# Fitting a minibinder to a SnoaL-like domain

The binder covered a mixed surface on a SnoaL-like domain-containing protein from Actinomycetes: a helical stretch rich in arginine and lysine, neighbouring strands with exposed hydrophobic side chains, and the loops beside them. All structures and binding effects here were computed, not measured.

Target sequence: MVTINDRNPREFIADFISSFNDDIAHGNDDPAAVVDRYYTPDIVQIFDGQQMDRERLIAHVRPLRKNKPTSRVEVHEAIADGNRLAAHYTMYVHIRGKDLTIESGVFAVFAPDGRMQRQQIFFRDVPAELDAESSQSGDQEGEEVPT

Starting binder, 67 residues in three helices: SDEEALKRIKELRKEIRELYANGADDKEIDKAEDELLEIYFAKKSIPEFRKHFYKSLFIDYGLPPDD

Predicted starting complex, target first:
């Protein structure tokens, strides 16, 4: 894993998320090995007040490999201070024939070896339900926009 | 009704978690996951349904049925 010491924070977190999503959903590594490549054994993730640990991350591998979602990450802003990183990003996900847009804020702490040790994720409620025309799919820039 | 749909989403989340935990066949799990997604997309204009859906995607998959 690449540490954040020598990289643009935006590029670092974009690469971290993209490579993890690809390895976990589309790789063939042992599930525990994939998780251990990106996260420390004492990883704590908090999603909207709910905690996840290494065991739960490993348990996610089978659903993701069965469903094989594809995704694209658009980082809006990222700031780093030593081993800490904060970012605001949007993830566009295609899963089981459905297209999702997920906007998140994250605070993360990385261990010296570049693996993530802590992560707090906040989801932005995306109110512009795709029923409203204001967010309609004018963007066809080769991503085969899900919407 | 929205109350019936919300109850069904909560049931499906629990069922999917149990199916993964018990090593159920992919086709059995696919059926439950498809139903969950259909309810979500029918009700996604309602914030409470989006909240449950995000939990299903990011927290519940492959986990024991323990809240």
């Amino acid at each position: 894993m690449v540490t954040i010491n020598d990289r643009n924070p935006r590029e670092f977190i974009a690469d971290f998320i993209s490579s993890f999503n690809d390895d976990i959903a589309h790789g063939n590594d042992d599930p525990a090995a994939v998780v251990d490549r990106y996260y420390t054994p004492d990883i704590v993730q908090i999603f909207d007040g709910q905690q996840m640990d290494r065991e739960r991350l490993i348990a996610h591998v089978r659903p993701l490999r069965k469903n094989k979602p594809t995704s694209r990450v658009e980082v809006h802003e990222a700031i780093a201070d030593g081993n800490r990183l904060a970012a605001h990003y949007t993830m566009y996900v295609h899963i089981r024939g459905k297209d999702l847009t997920i906007e998140s804020g994250v605070f993360a702490v990385f261990a010296p070896d570049g693996r993530m040790q802590r992560q707090q994720i906040f989801f932005r409620d995306v109110p512009a339900e795709l029923d409203a025309e204001s967010s309609q799919s004018g963007d066809q820039e080769g991503e085969e926009v899900p919407t | 009704s929205d109350e019936e749909a919300l109850k069904r989403i909560k049931e499906l989340r629990k069922e999917i978690r149990e199916l993964y935990a018990n090593g159920a066949d992919d086709k059995e799990i696919d059926k439950a996951e498809d139903e969950l997604l259909e309810i979500y997309f029918a009700k996604k204009s309602i914030p409470e349904f989006r909240k449950h859906f995000y939990k299903s995607l990011f927290i519940d998959y492959g986990l024991p049925p323990d809240d």

Each trial edited the binder and was compared with the best design so far, called the reference.

## Helix 2 and helix 3

Upon D26->E/F58->Y, the complex was predicted to form about as readily as before. Binder E26 still lay against target K66 but lacked the aspartate's salt bridge to R62. Binder Y58 kept the packing on target I102 and F123 and reached M91, while losing a backbone hydrogen bond with H60. Gains and losses may have cancelled, and the start remained the reference.

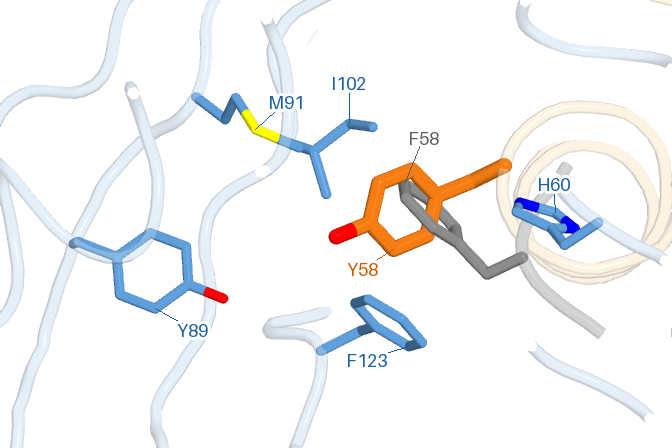
F58->Y near target H60, M91, I102 and F123, with the old side chain gray, the new one orange and target residues blue. Dashes in these pictures mark polar contacts in a single prediction; the text counts only contacts that most of the models share.

D30->E/D34->E made the binder less sticky in the prediction. Position 34 kept its salt bridge to target R96, while position 30 kept the one to K66 but traded its R96 bridge for a backbone hydrogen bond. The longer acids may have fitted this basic patch less neatly.

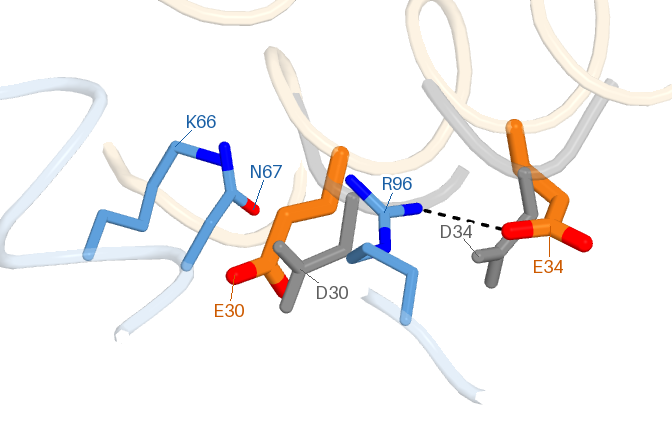
D30->E/D34->E beside target K66, N67 and R96.

With H52->E/K55->R/I59->V, predicted affinity improved. In the binder's third helix, R55 formed a salt bridge with target D48, which lysine had only grazed. The smaller V59 still rested on target F47 and Q50, and position 52 had no lasting contact either way. The new charge pair was a plausible but unisolated cause. All three edits entered the reference.

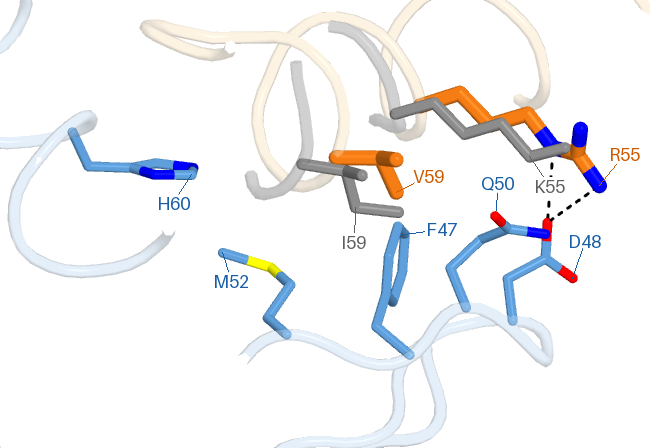
I59->V and K55->R near target F47, D48 and Q50.

When D30->S/F41->M went ahead, the variant roughly matched the reference in modelled binding. Binder S30 replaced salt bridges to target K66 and R96 with hydrogen bonds, and M41 kept contact with K98 but not L100. The pose shifted, and neither edit was kept from this trial.

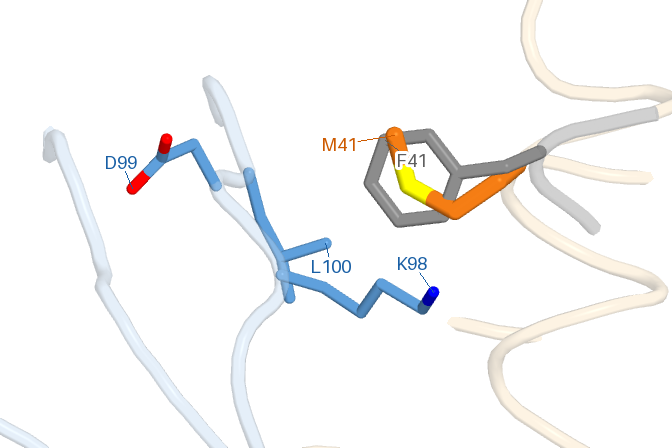
F41->M beside target K98, D99 and L100.

Bearing I29->R/F53->Y/L63->K, the binder was predicted to bind far less strongly. Binder I29 had packed on target K66, whereas arginine sat close to the like-charged R62. Binder K63 gave up most of leucine's contact with target R56, while Y53 stayed on L100. The binder moved, and its Y20 left target R62, P63 and K66. Adding positive charge opposite a basic surface was a likely cause.

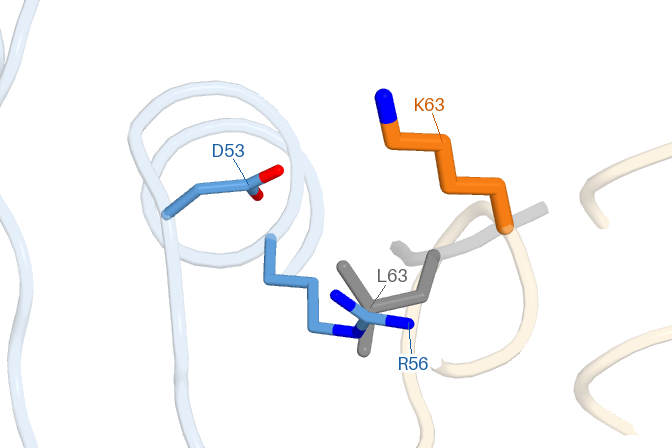
L63->K near target D53 and R56, with the old binder laid onto the new pose.

## The strand surface and flanking loops

Taken as a whole, the F41->L/K44->R/L57->Y variant was expected to bind about as tightly as the reference. Binder Y57 reached target I95, but L41 lost L100, and R44 left L130 to hover near D99. Packing seemed redistributed more than increased, and the reference stayed.

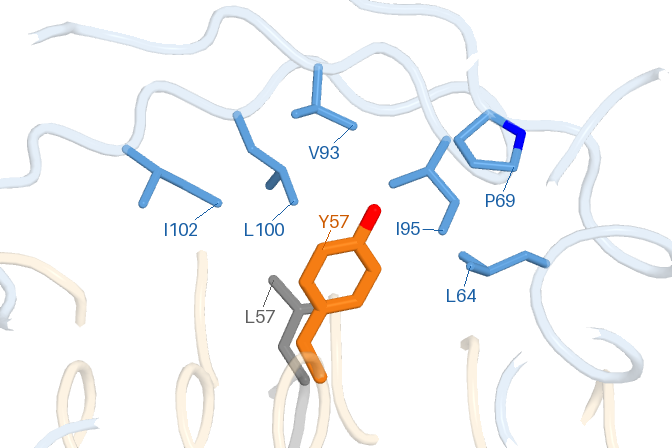
L57->Y among target V93, I95, L100 and I102.

Upon L37->Q/F53->R, the modelled complex formed less readily. Binder Q37 hydrogen-bonded to the backbone of target I95 and still touched K98, but lost leucine's packing on R96. Binder R53 remained against target L100. Polar groups probably made poorer partners for this leucine and the carbon stems of its basic neighbours.

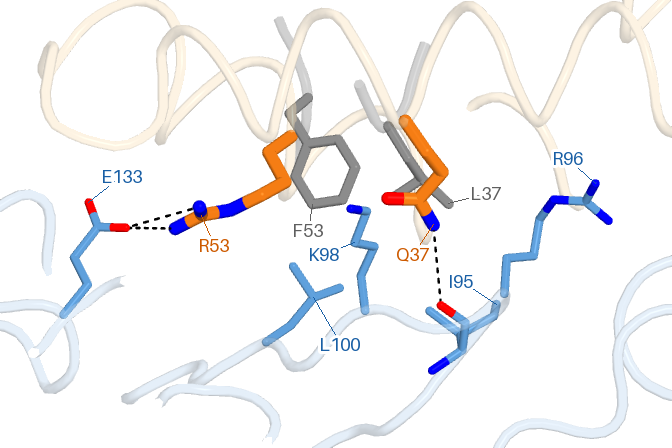
L37->Q/F53->R near target I95, R96, K98 and L100.

A42->P/S45->G/D66->E left the binder far less sticky in the prediction, and in a different pose. None of these positions touched the target steadily before or after, so contacts offered no explanation. Proline in helix 2 and a flexible glycine in the following loop may have disturbed the binder's shape.

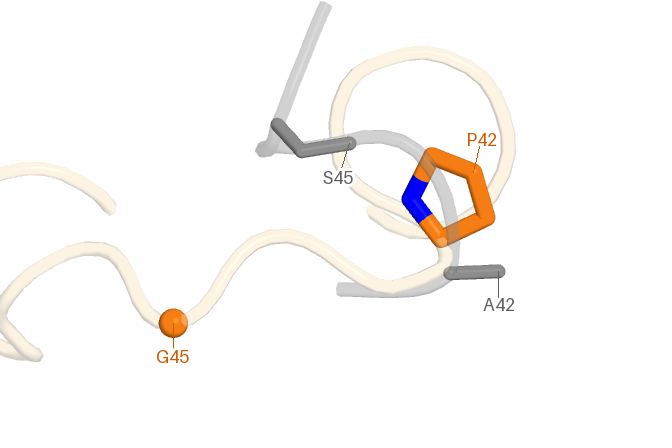
S45->G and A42->P, with the old binder laid onto the new pose and no target residue close enough to draw.

## Around the target's basic helix

With Y20->N/G23->E, predicted affinity fell steeply. The binder's tyrosine had spanned target R62, P63 and K66. Asparagine touched P63 and hydrogen-bonded to R62 but no longer reached K66, while binder E23 leaned on R62. The pose shifted, perhaps because the broad ring had helped seat the binder.

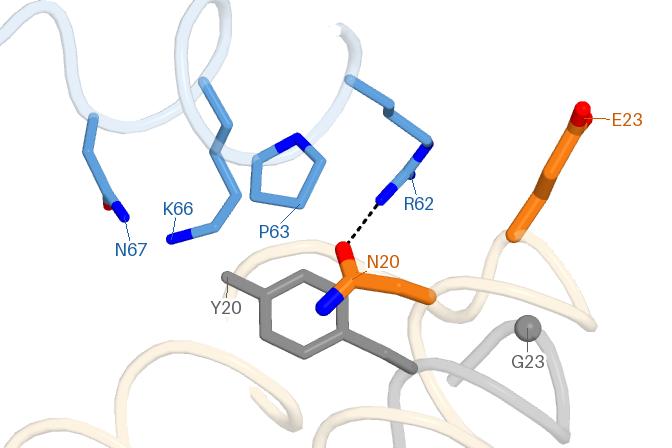
Y20->N/G23->E facing target R62, P63 and K66.

When G23->D/D30->S went ahead, the variant outperformed the reference in modelled binding. In the binder's first loop, D23 made a salt bridge to target R62, which glycine had hardly touched. Binder S30 again hydrogen-bonded to target K66 and R96. Since S30 had appeared in a neutral trial, D23 was the likelier contributor, though it was never tested alone. Both edits were carried forward.

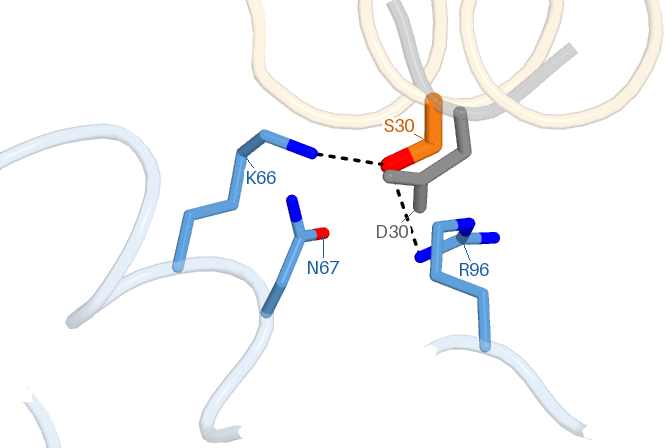
D30->S beside target K66, N67 and R96.

## The hydrophobic patch and its charged rim

Bearing R13->K/L57->F/L63->S, the binder was predicted to bind less strongly. Binder F57 packed on target V93, I95, L100 and I102, where leucine had made only glancing contact. Binder S63 moved from target R56 to H60, and position 13 stayed out of the interface. The richer packing did not explain the decline.

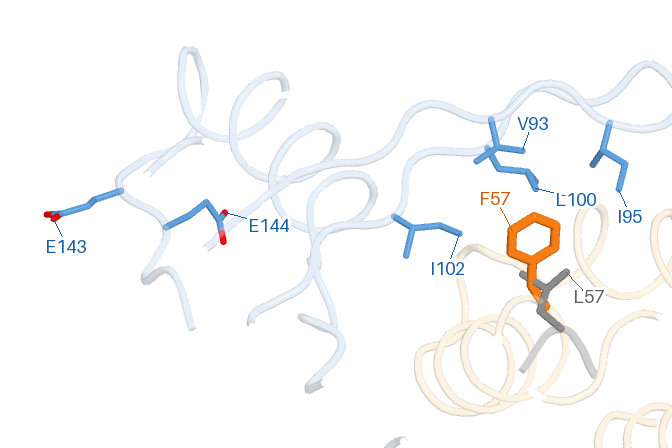
L57->F among target V93, I95, L100 and I102.

The E33->K/R50->D variant was expected to bind far less tightly than the reference, and no reliable pose emerged. Binder E33 had paired with target K66 and hydrogen-bonded to N67, while binder R50 had paired with target D125 and lain against P127. Both charge reversals presumably turned attraction into repulsion, though their shares could not be separated.

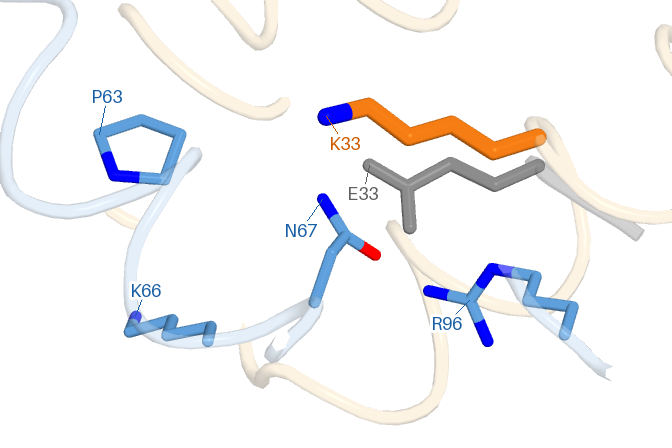
E33->K near target K66, N67 and R96.

Upon A24->L/L57->F, the complex was predicted to form less readily. Binder F57 packed on target I95 and L100, but L24 lacked alanine's backbone hydrogen bond with R62 and scarcely met that residue. A bulky side chain may have suited this binder loop poorly.

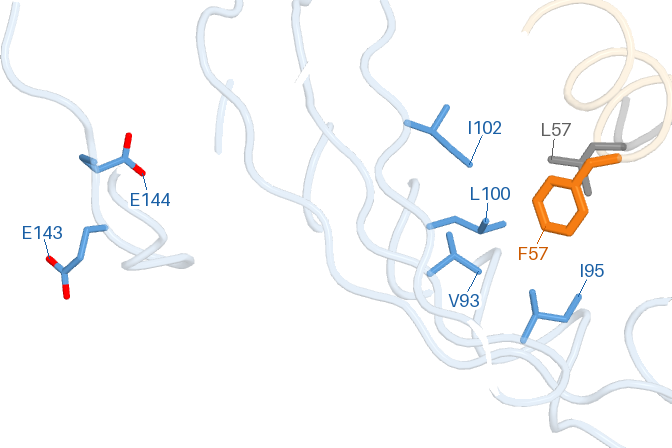
L57->F beside target I95, L100 and I102.

F41->H/R50->K made the modelled binder less sticky. Binder H41 held on to target K98 but not L100, a loss also seen in neutral trials. Binder K50 lost arginine's salt bridge to target D125 and its packing on P127. Positive charge alone seemed insufficient there, perhaps because lysine lacks arginine's reach and flat tip.

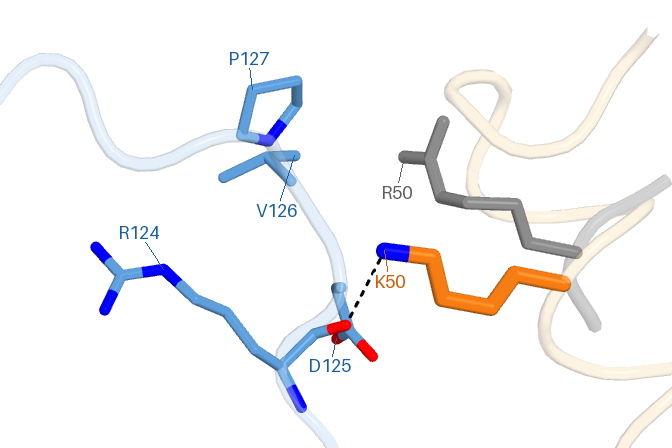
R50->K beside target R124, D125, V126 and P127.

With F41->M/L57->F/L63->S, predicted affinity rose. Binder M41 lay on target K98, F57 packed on I95, and S63 brushed R56 and A59. Binder Y40 took up contact with target L100, and V59 reached M52. The same edits at 57 and 63 had lost ground alongside R13->K, and M41 had featured in a neutral trial, so the benefit appeared to depend on the combination. All three joined the reference.

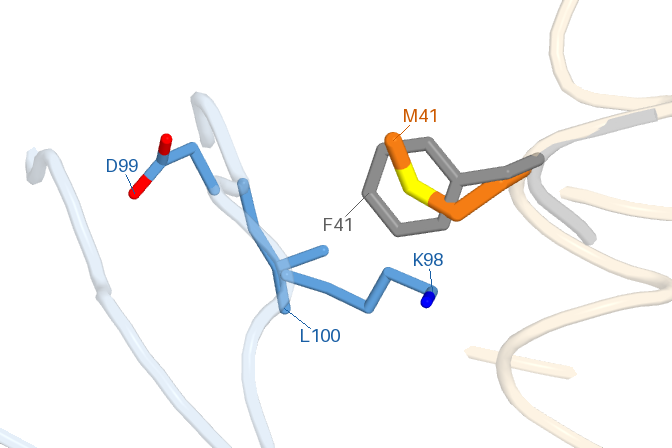
F41->M near target K98, D99 and L100.

## Helix 1 and the contacts along the binding face

When I9->F/R17->Q went ahead, the variant was predicted to outperform the reference. Binder R17 had come to sit near target R56, and glutamine removed that like-charge encounter without making a steady contact of its own. Position 9 stayed clear of the target, while binder K44 gained a salt bridge to target E129. Relief of repulsion was plausible, although F9 might have acted through the fold. Both edits were kept.

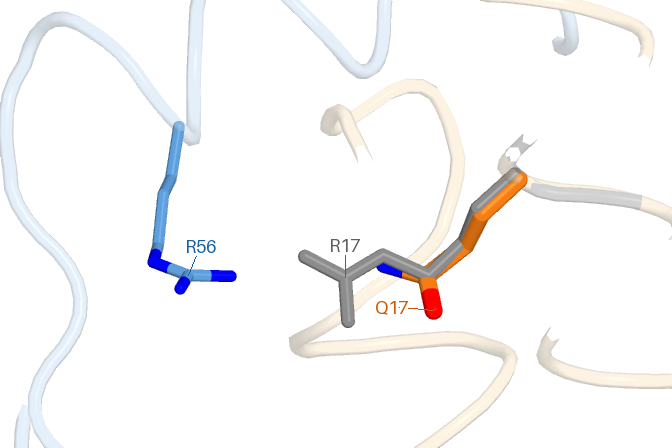
R17->Q opposite target R56.

Bearing Y20->E/E38->Q, the binder was predicted to bind far less strongly. Binder E20 only skimmed target R62, P63 and K66, despite its complementary charge. Binder Q38 lost the salt bridge to target K98, and binder I29 and S30 let go of K66. The missing ring and the missing charge pair could both have contributed.

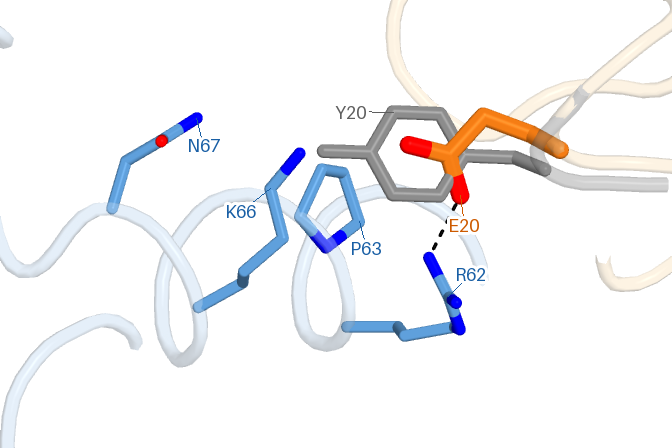
Y20->E facing target R62, P63 and K66.

The Y20->Q/K44->T variant was expected to bind far less tightly, and could not be placed with confidence. It gave up the tyrosine that had covered the target's basic helix and the lysine that had paired with target E129. Every replacement of binder Y20 had accompanied a large loss, though always alongside another edit.

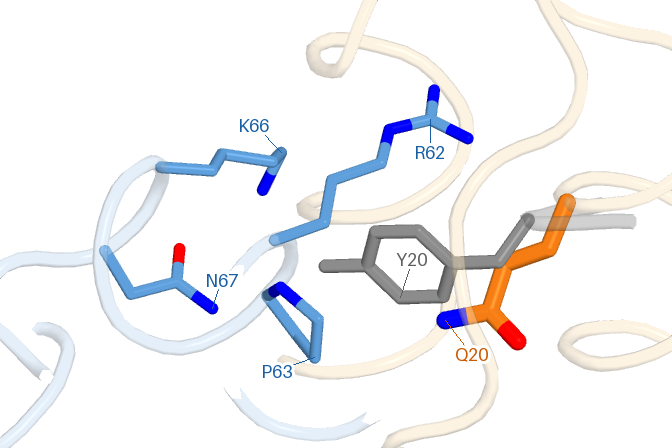
Y20->Q near target R62, P63 and K66, with the variant laid onto the earlier design's pose.

Upon E33->K/F53->S/Y54->L, the complex was predicted to form far less readily, again with no dependable pose. Binder F53 had covered target L100, and Y54 had rested on I102 and F123. Removing both rings while placing a lysine opposite target K66 probably undermined packing and charge pairing together.

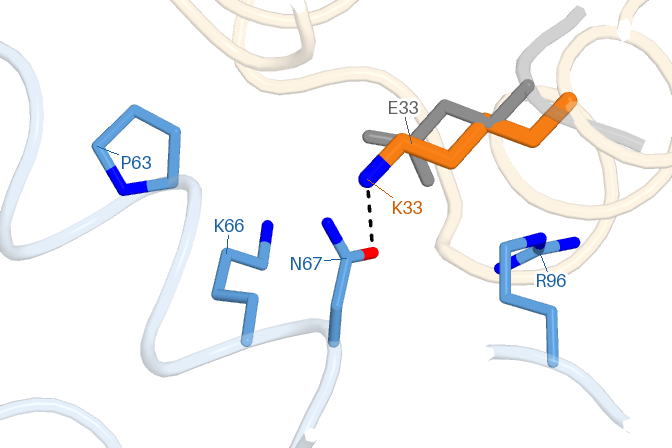
E33->K beside target P63, K66, N67 and R96.

## What this target wants from a binder

The best design carried I9->F/R17->Q/G23->D/D30->S/F41->M/H52->E/K55->R/L57->F/I59->V/L63->S. It was predicted to bind far better than the start, with a confidently modelled interface.

Final binder sequence: SDEEALKRFKELRKEIQELYANDADDKEISKAEDELLEIYMAKKSIPEFRKEFYRSFFVDYGSPPDD

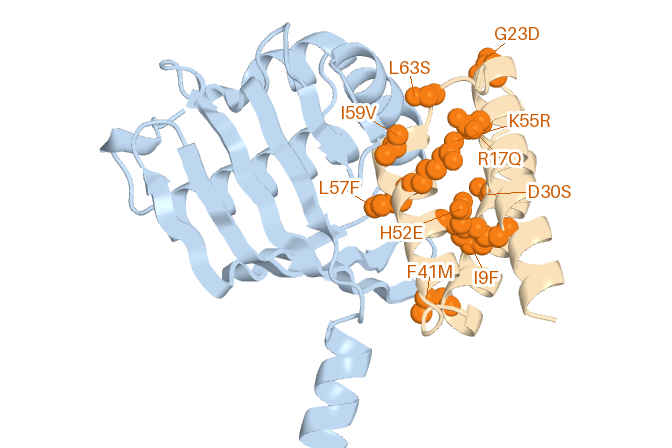
The whole final complex, with the target pale blue, the binder pale orange and side chains that differ from the start shown as orange spheres.

The predictions favored a broad aromatic side chain at binder position 20, spread over target R62, P63 and K66. Around it, they favored acids facing the target's basic residues: binder D23 with R62, E33 with K66, D34 with R96, E38 with K98 and D60 with R56. A small polar serine served at binder position 30.

On the strands, the favored designs offered hydrophobic cover. Binder Y40 and F53 met target L100, Y54 and F58 shared I102 and F123, and V59 sat on F47, while binder L37 and M41 lay along target K98. Positive charge belonged near the target's acids, with binder R50 beside D125 and K44 beside E129.

The predictions disfavored designs with positive charge facing the target's basic helix, polar replacements for binder Y20 or the hydrophobic cover, or proline and glycine around the end of helix 2. Because edits always came in groups, these preferences remained inferences, strongest where several trials agreed.